Interviewer: The target is a Rieske domain-containing protein from Mesangiospermae, possibly one domain of a longer chain, and the binder is a 76-residue minibinder.
Target: MQGDPTYLVVENDKTLATYGINAVCTHLGCVVPWNKAENKFLCPCHGSQYNYQGKVVRGPAPLSLALAHADIDEGKVIFVPWAETDFRTGDAPWWS
Starting binder: QRERERLLALFKRRGKKLGIKNSLIFDAAESPGEPEYEVTVLFKDGRVFEAAFPADTSLEEVLERALDEAEEFLAQ

Structure prediction before any mutation:
């Protein structure tokens, strides 16, 4: 959803380099912070966990965090929904 | 479009030299008087560097300063 809190990810290895990760948990909609100690997104509400690309790795969340394309407009990040294949799972995106 | 590609290519190139696995940039503008961008840098060796930047900092400046500060972090 436009306006949701979203992380900009810049990967520096050989994978796809730049995208957004919607921070709204797919369980019940809590905002999911990055947890430094666990190196994961760790939802405070019910303990759902997502890896550094936002792929769900532990429930109760049923789905990975939504992806977005990132663009720059006048020095600010603009996010547009990712409509292509979800590179984390190989599936069609559940959010589009 | 071209600006985004140029800035991100520079960030990726410097990040590769510094051993950065990935970076997370979060717009924290919802907190008045707090830094607008929070940056987390994940190194391939498992170290984590964190920085924050003022609300009026452009993304280009955020990326460049985050790389400068990450480099200083590694030198210590």
């Amino acid at each position: 959803m436009q306006g949701d809190p979203t992380y900009l990810v810049v990967e520096n290895d050989k994978t796809l380099a730049t995208y957004g990760i919607n921070a709204v948990c797919t369980h019940l909609g809590c905002v999911v912070p990055w947890n430094k100690a666990e190196n994961k997104f760790l939802c405070p509400c019910h303990g759902s966990q997502y890896n550094y690309q936002g792929k769900v790795v532990r429930g109760p969340a049923p789905l990975s965090l939504a992806l977005a394309h990132a663009d720059i407009d006048e020095g600010k990040v603009i996010f547009v929904p990712w409509a292509e294949t979800d590179f984390r799972t190989g599936d069609a995106p559940w959010w589009s | 479009q071209r600006e985004r590609e140029r800035l991100l290519a520079l960030f990726k190139r410097r990040g590769k030299k510094l051993g950065i696995k990935n970076s997370l940039i979060f717009d924290a503008a919802e907190s008045p008087g707090e830094p607008e961008y929070e940056v987390t840098v994940l190194f391939k060796d498992g170290r984590v560097f964190e920085a924050a930047f003022p609300a009026d900092t452009s993304l280009e400046e955020v990326l460049e300063r985050a790389l400068d500060e990450a480099e200083e972090f590694l030198a210590q």
Where does the binder sit?

Designer: Mostly along the target's strand from Thr6 to Glu11. The binder's first strand runs beside it, with backbone hydrogen bonds from Lys21, Ser23 and Ile25 to the target's Asn12, Val10 and Leu8. The binder's helices cover the target's Ile72, and its Leu24 and Leu42 reach the target's Trp34. Everything here, structures and rankings alike, is computed; no experiment stands behind it.

Interviewer: The first mutant has lysine in place of Phe11 and tryptophan in place of Leu42. Phe11 lies against the target's Val10, with a backbone hydrogen bond to Asn12; Leu42 rests on Trp34. Is the pair an upgrade over the incumbent for binding?

Designer: No, it's a large predicted downgrade, and the starting design stays the incumbent. The model can't place this mutant confidently, so there are no new contacts to read. Lysine's charge may suit the greasy spot at Val10 poorly, but the two mutations can't be separated.

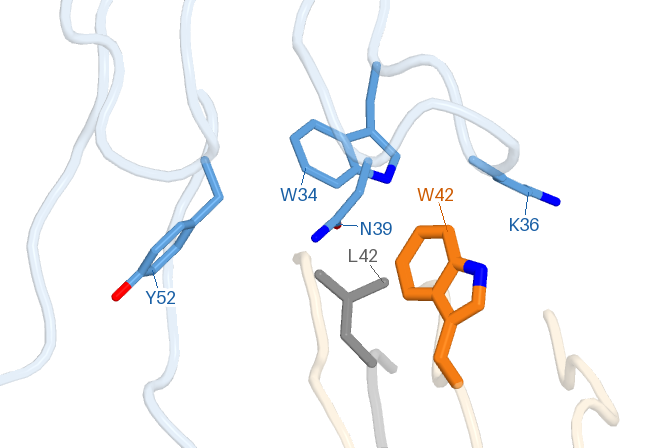
The binder's Leu42 (gray) and its tryptophan replacement (orange), with the target's Trp34, Lys36, Asn39 and Tyr52 in blue. Throughout, dashed lines are the polar contacts of just the one model drawn; the discussion ignores those that don't recur across predictions.

Interviewer: Next, leucine in place of Gly15 and threonine in place of Leu24. Gly15 only grazes the target's Asn12, while Leu24 touches Val9, Trp34 and Phe41. Would one anticipate weaker binding than the incumbent's?

Designer: Yes, much weaker binding is predicted, and the incumbent stays. Again the pose is too uncertain to read. Threonine is smaller and more polar than leucine, which probably fits that hydrophobic pocket less well, though leucine at 15 may share the blame.

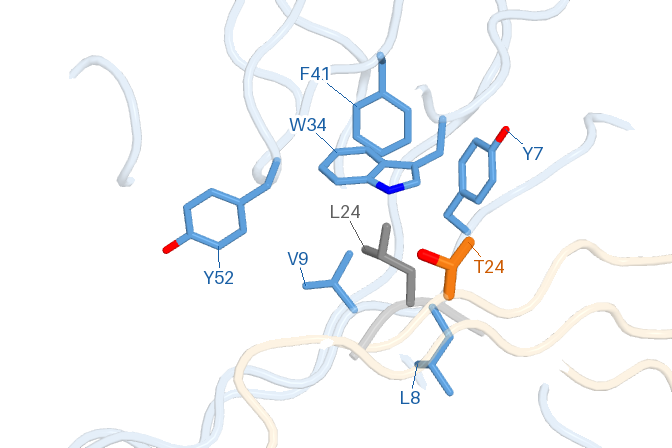
The binder's Leu24 and its threonine replacement, near the target's Tyr7, Leu8, Val9, Trp34, Phe41 and Tyr52.

Interviewer: Now glutamate in place of Ile20, which sits against the target's Asn12, and phenylalanine in place of Leu24, with the contacts you just described. We're deciding which designs to keep: should this one bind worse than the incumbent?

Designer: Yes, far worse, by prediction, so it isn't kept. No reliable pose emerges. Glutamate puts a charge where a hydrophobic side chain was, which may hurt, but nothing here tells us which mutation matters.

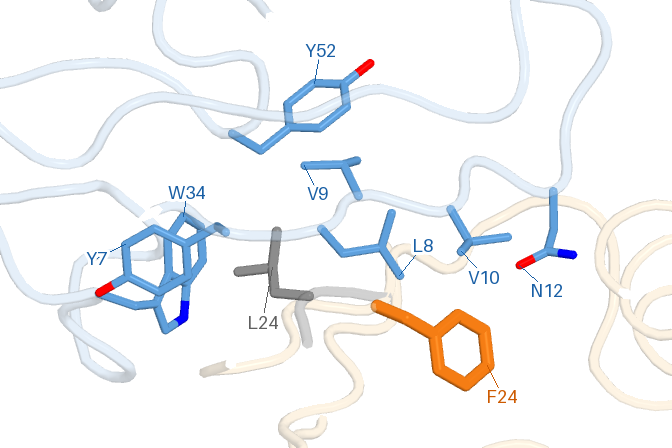
The binder's Leu24 and its phenylalanine replacement, the variant laid onto the earlier design's pose, with the target's Tyr7, Leu8, Val9, Val10, Asn12, Trp34 and Tyr52.

Interviewer: Briefly: glycine in place of Phe11, together with phenylalanine in place of Leu42, and binding? The old residues touch the target's Val10 and Trp34, respectively.

Designer: Impairs it badly, the model says; the incumbent holds. The pose is again unresolved. Glycine has no side chain to cover Val10, a plausible part of the loss, but phenylalanine at 42 isn't tested alone.

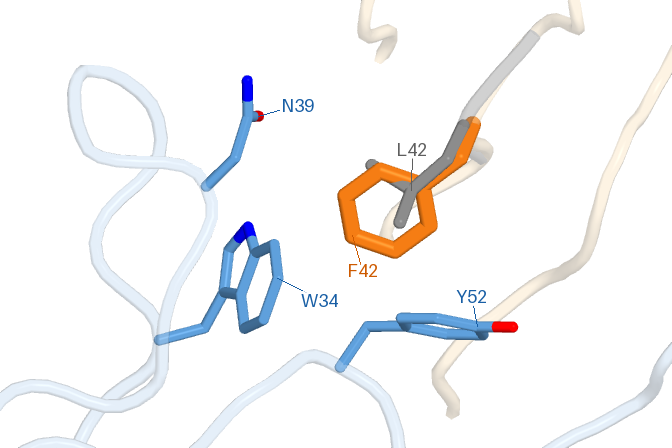
The binder's Leu42 and its phenylalanine replacement, beside the target's Trp34, Asn39 and Tyr52.

Interviewer: Take a single mutation: proline in place of Ala28, a loop residue with no steady target contact. Would that disrupt binding?

Designer: No, binding is predicted to improve plainly, and this mutant becomes the incumbent. Pro28 itself just brushes the target's Pro5. Around it, the binder's Phe26 reaches Val31, Asp27 gains a backbone hydrogen bond with Thr6, and Ala29 meets Gly3. Proline's rigidity may steady the loop.

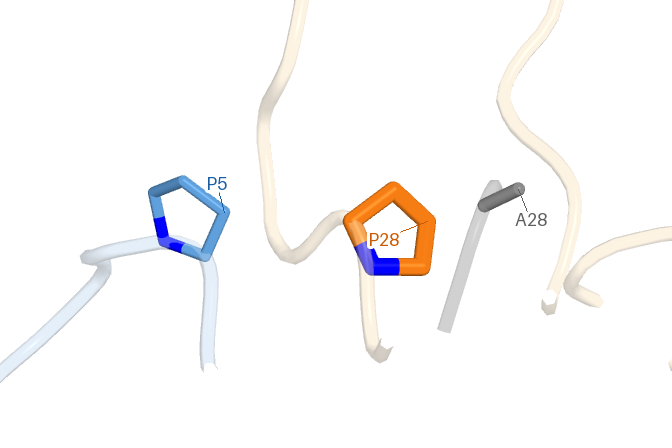
The binder's Ala28 and its proline replacement, next to the target's Pro5.

Interviewer: On that design, glutamine replaces Asn22, which touches the target's Glu11 and Tyr52, and isoleucine replaces Leu59, which lies against Ile72 and Val77. Is it an upgrade?

Designer: No, it's a predicted downgrade, of ordinary size, and the incumbent stays. Gln22 swaps Glu11 for Val9 and adds a side-chain hydrogen bond to the backbone of Tyr52. Ile59 even touches more residues, adding Gly75 and Lys76. These contacts don't explain the drop.

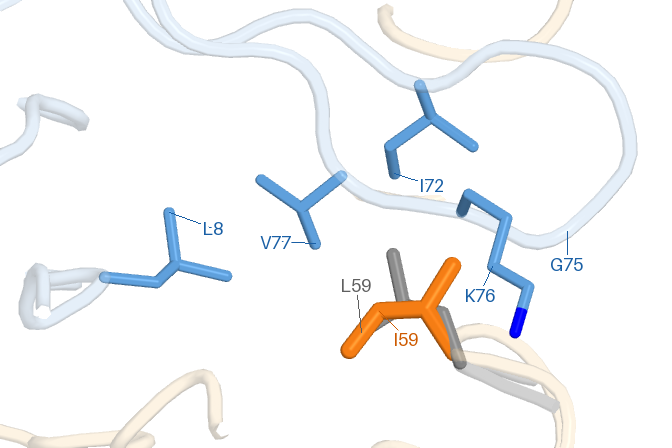
The binder's Leu59 and its isoleucine replacement, with the target's Leu8, Ile72, Gly75, Lys76 and Val77.

Interviewer: Then tyrosine in place of Phe11, which rests on the target's Val10, and tryptophan in place of Phe26, which touches Pro5, Tyr7 and Val31. Would one anticipate weaker binding?

Designer: Yes, far weaker binding is predicted, so neither mutation is carried forward. Tyr11 still covers Val10. Trp26 trades Val31 for Ala23, and the neighboring Asp27 loses its backbone hydrogen bond with Thr6. Tryptophan may simply be too bulky there, though the mutations come as a pair.

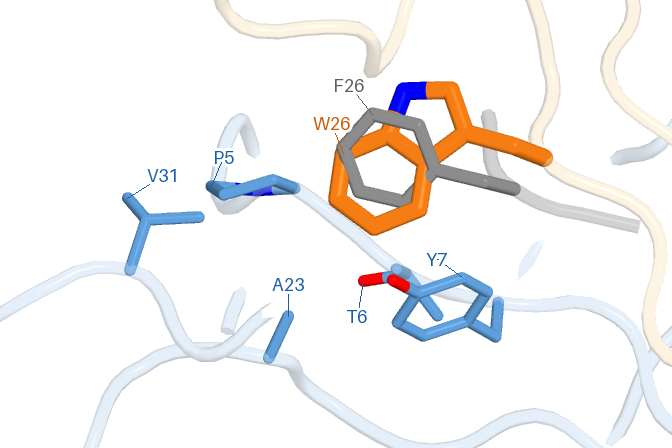
The binder's Phe26 and its tryptophan replacement, among the target's Pro5, Thr6, Tyr7, Ala23 and Val31.

Interviewer: Glutamine in place of Glu30 comes alone; Glu30 makes only a light contact with the target's Gly3. For the keep-or-drop decision, should it bind worse than the incumbent?

Designer: Yes, far worse, by prediction, and it's dropped. Gln30 does reach Phe79, but Phe26 loses Val31, Asp27 loses its backbone bond with Thr6, and Ala29 leaves Gly3. The mutation removes a negative charge, yet why that should unsettle the neighbors isn't clear.

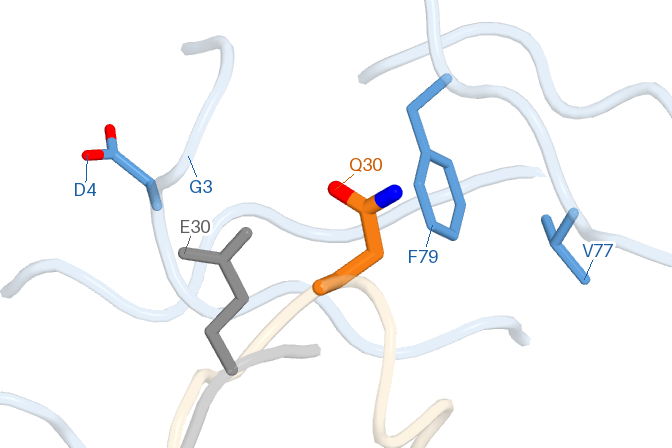
The binder's Glu30 and its glutamine replacement, the old binder laid onto the new pose, with the target's Gly3, Asp4, Val77 and Phe79.

Interviewer: Briefly: valine in place of Gln1, which skims the target's Asp71, plus asparagine in place of Phe11, which lies against Val10, and binding?

Designer: Strongly impaired, on the model's ranking; the incumbent stays. Val1 has no steady contact, and Asn11 leaves Val10 for a faint touch on Asn12. A small polar side chain probably can't replace the aromatic ring, with the usual caution about paired mutations.

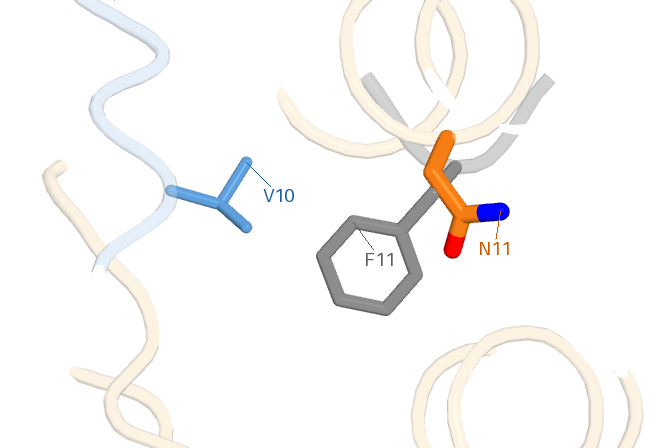
The binder's Phe11 and its asparagine replacement, near the target's Val10.

Interviewer: Would phenylalanine in place of Ile20, which now only skims the target's Asn12, disrupt binding?

Designer: Yes, severe disruption is predicted, and the incumbent is unchanged. This mutation is alone, so the result belongs to it. Phe20 touches Asn12 no better, while contacts elsewhere disappear, including Phe26 with Val31 and Ala29 with Gly3. The larger ring may be hard to accommodate.

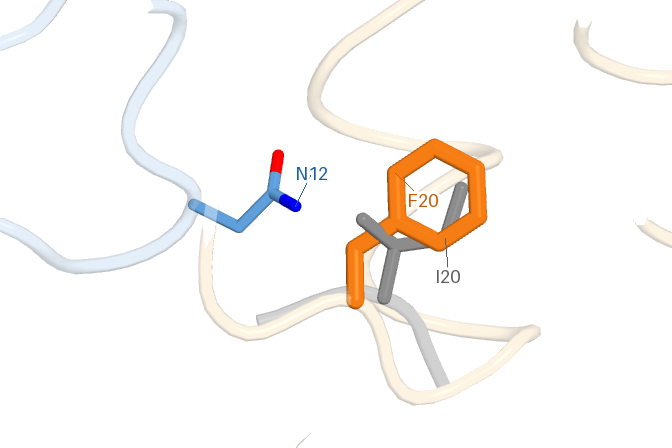
The binder's Ile20 and its phenylalanine replacement, by the target's Asn12.

Interviewer: Next, phenylalanine in place of Ser23, whose backbone bonds with the target's Val10, and leucine in place of Phe26, which touches Pro5, Tyr7 and Val31. An upgrade?

Designer: No, a large downgrade is predicted, and the incumbent remains. Phe23 keeps the backbone bond and adds side-chain contact with Val10. Leu26 keeps Pro5 and Tyr7 but loses Val31, perhaps because it is smaller. The binder's Glu50 also loses its salt bridge with Lys36.

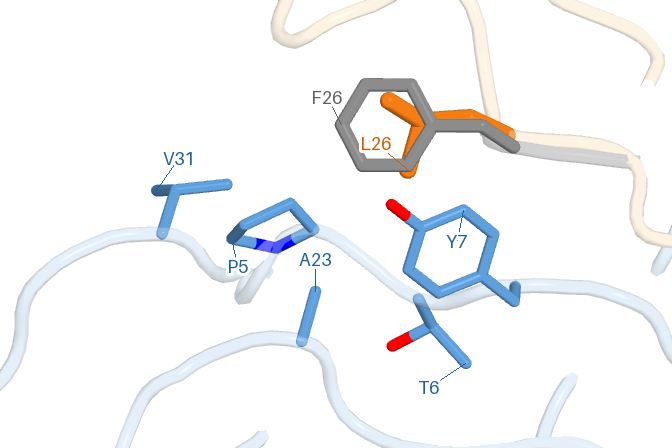
The binder's Phe26 and its leucine replacement, with the target's Pro5, Thr6, Tyr7, Ala23 and Val31.

Interviewer: Now lysine in place of Asn22, which touches the target's Glu11 and Tyr52, and aspartate in place of Ala29, which touches Gly3. Would one anticipate weaker binding?

Designer: Yes, much weaker, according to the prediction, so the incumbent stays. Yet Lys22 forms a salt bridge with Glu11, and Asp29 forms one with Lys76. Phe26 loses Val31 and Ala29's contact with Gly3 is gone, but that hardly accounts for so large a fall.

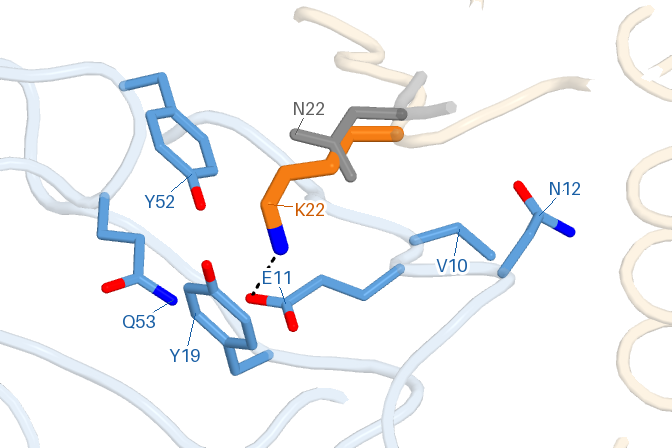
The binder's Asn22 and its lysine replacement, around the target's Val10, Glu11, Asn12, Tyr19, Tyr52 and Gln53.

Interviewer: The same position again: leucine in place of Asn22, with phenylalanine in place of Leu24, which touches the target's Val9, Trp34 and Phe41. Should we expect worse binding than the incumbent's?

Designer: No, better binding is predicted, by a plain margin, and both mutations join the incumbent. Leu22 keeps Glu11 and Tyr52. Phe24 keeps its old contacts and adds Tyr52, and the binder's Glu3 now meets Ile72. The larger aromatic ring may fill the pocket better, but the credit is shared.

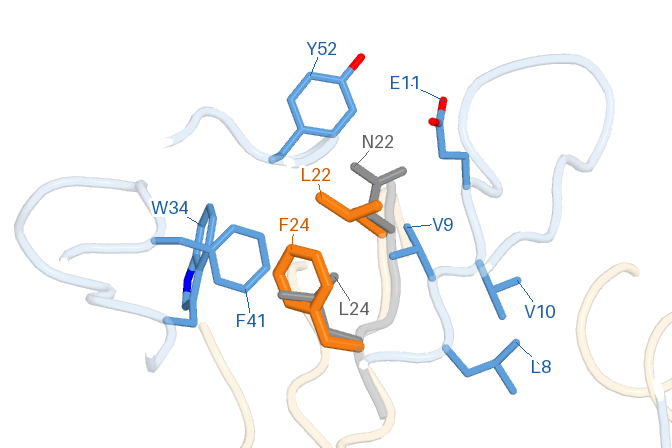
The binder's Asn22 and Leu24 and their leucine and phenylalanine replacements, with the target's Leu8, Val9, Val10, Glu11, Trp34, Phe41 and Tyr52.

Interviewer: Briefly: isoleucine in place of both Arg4 and Pro28, and binding? Arg4's side chain hydrogen-bonds to the backbone of the target's Ala70 and lies along Asp71 and Ile72; Pro28 brushes Pro5.

Designer: Greatly impaired, by prediction; the incumbent keeps its place. Ile4 still touches Ala70, Asp71 and Ile72 but can't make the side-chain hydrogen bond, a likely cost. Ile28 has no steady contact, and Asp27 loses its backbone bond with Thr6.

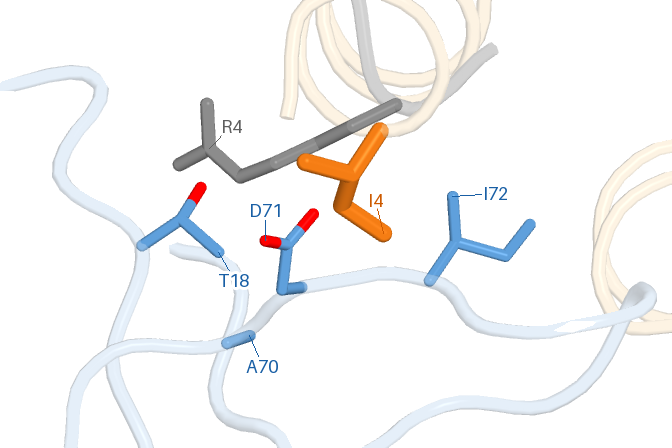
The binder's Arg4 and its isoleucine replacement, beside the target's Thr18, Ala70, Asp71 and Ile72.

Interviewer: Would phenylalanine in place of Ile20, combined with glutamate in place of Asp27, disrupt binding? Ile20 grazes the target's Asn12; Asp27 has its backbone bond with Thr6 and touches Phe79.

Designer: Yes, some disruption is predicted, and the incumbent stays. Phe20 sits more firmly on Asn12, and Glu27 keeps the backbone bond but leaves Phe79. Leu59 also loses its backbone bond with Gly75. Glutamate's extra length may not suit the spot, but Phe20 could equally be at fault.

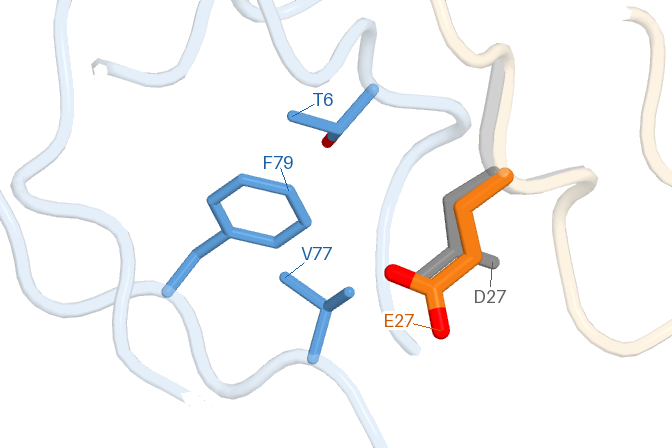
The binder's Asp27 and its glutamate replacement, with the target's Thr6, Val77 and Phe79.

Interviewer: Next, alanine in place of Glu3, which touches the target's Ile72, and isoleucine in place of Ala29, which touches Gly3 and Asp4. An upgrade over the incumbent?

Designer: No, it's predicted to be a large downgrade, and neither mutation is kept. Ala3 has only a trace of contact with Ile72, as its shorter side chain would suggest. Ile29 keeps Asp4 but loses Gly3, and Phe26 loses Val31.

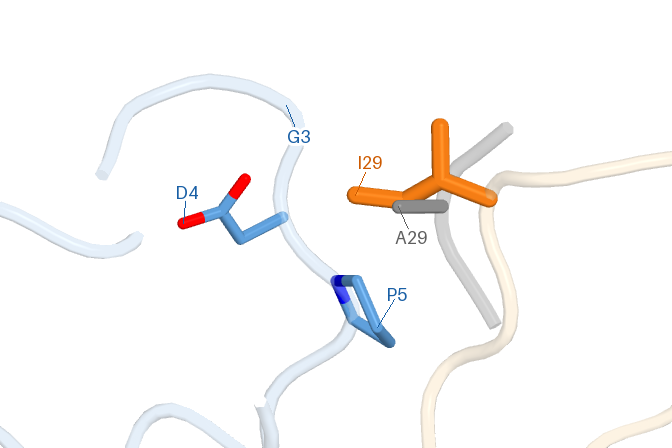
The binder's Ala29 and its isoleucine replacement, near the target's Gly3, Asp4 and Pro5.

Interviewer: Asparagine in place of Asp27, with the contacts given earlier, and arginine in place of Lys44, which has a salt bridge with the target's Asp13. Is weaker binding anticipated?

Designer: Yes, the prediction is plainly weaker, and the incumbent stays. Asn27 keeps its contacts and even adds a side-chain hydrogen bond to the backbone of Thr6. Arg44 is still positive but only grazes Asn12 and Asp13. The lost salt bridge is a reasonable suspect.

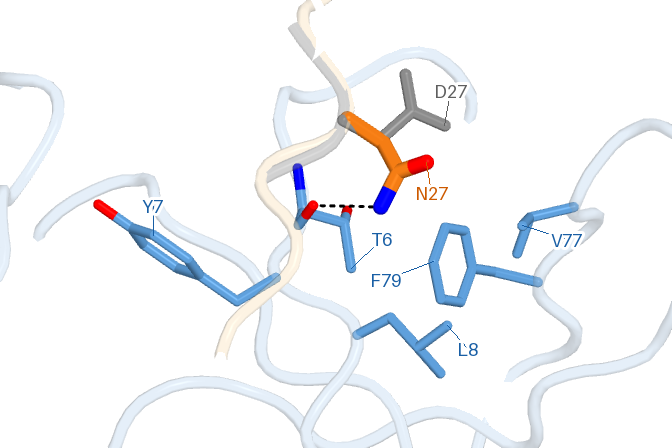
The binder's Asp27 and its asparagine replacement, with the target's Thr6, Tyr7, Leu8, Val77 and Phe79.

Interviewer: Now valine in place of Ile20, which grazes the target's Asn12, and arginine in place of Leu22, which touches Glu11 and Tyr52. Do we expect worse binding than the incumbent's?

Designer: No, plainly better, by prediction, and both mutations are carried forward. Val20 sits more firmly against Asn12. Arg22 touches Val9, Glu11 and Tyr52 and forms a salt bridge with Glu11, though it lies near the like-charged Lys14. Opposite charges probably help, but Lys22 made that salt bridge too, in a mutant that ranked poorly alongside Asp29.

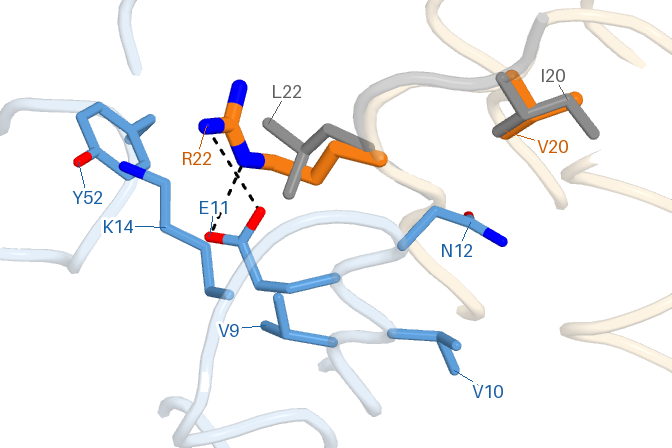
The binder's Ile20 and Leu22 and their valine and arginine replacements, with the target's Val9, Val10, Glu11, Asn12, Lys14 and Tyr52.

Interviewer: Briefly: methionine in place of Ser23 and threonine in place of Val48, and binding? Ser23's backbone bonds with the target's Val10, and Val48 lies against Lys36.

Designer: Impaired, the model predicts, by a plain margin; the incumbent stands. Both positions keep their contacts. Elsewhere, Arg4 loses its salt bridge with Asp71, and Lys12 loses Val10 and its backbone bond to Asn12. Why these mutations should do that isn't evident.

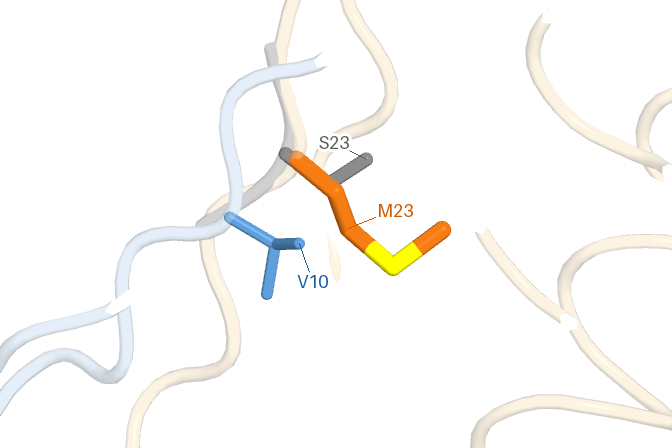
The binder's Ser23 and its methionine replacement, beside the target's Val10.

Interviewer: So which design comes out best overall?

Designer: The incumbent with Val20, Arg22, Phe24 and Pro28, which is predicted to be far better than the start.
Best design: QRERERLLALFKRRGKKLGVKRSFIFDPAESPGEPEYEVTVLFKDGRVFEAAFPADTSLEEVLERALDEAEEFLAQ

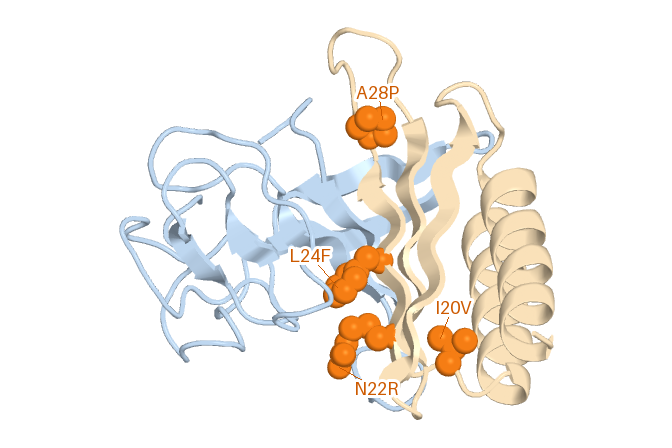
The whole complex, target in pale blue and binder in pale orange, with the side chains that differ from the start as orange spheres.

Interviewer: What does this target want from a binder?

Designer: The predictions favor a strand beside Thr6 to Asn12, bonded through the backbones of the binder's Lys21, Ser23, Ile25 and Asp27. At 24, they favor a large hydrophobic side chain against Val9, Trp34 and Phe41. Phenylalanine appears in the best design, though it also appears in a failed mutant with Glu20. Phenylalanine looks best at 26 and 11 too: every replacement ranks far worse, though always in a pair.

At 20, valine is favored and phenylalanine is the clearest thing to avoid, since it fails alone. At 22, arginine can pair with Glu11, but that salt bridge is no guarantee. Keep Arg4 for Asp71 and Ile72, Lys44 for Asp13, and leucine at 42 and 59 for Trp34 and Ile72; the evidence for these comes only from paired mutations.

In the loop, proline at 28 and glutamate at 30 have the cleanest support, from single mutations, even though neither touches the target much. Alanine at 29 also looks safer than aspartate or isoleucine, again judging from pairs. The broader caution is that an added contact or salt bridge often fails to bring a better prediction, so check what the neighbors lose.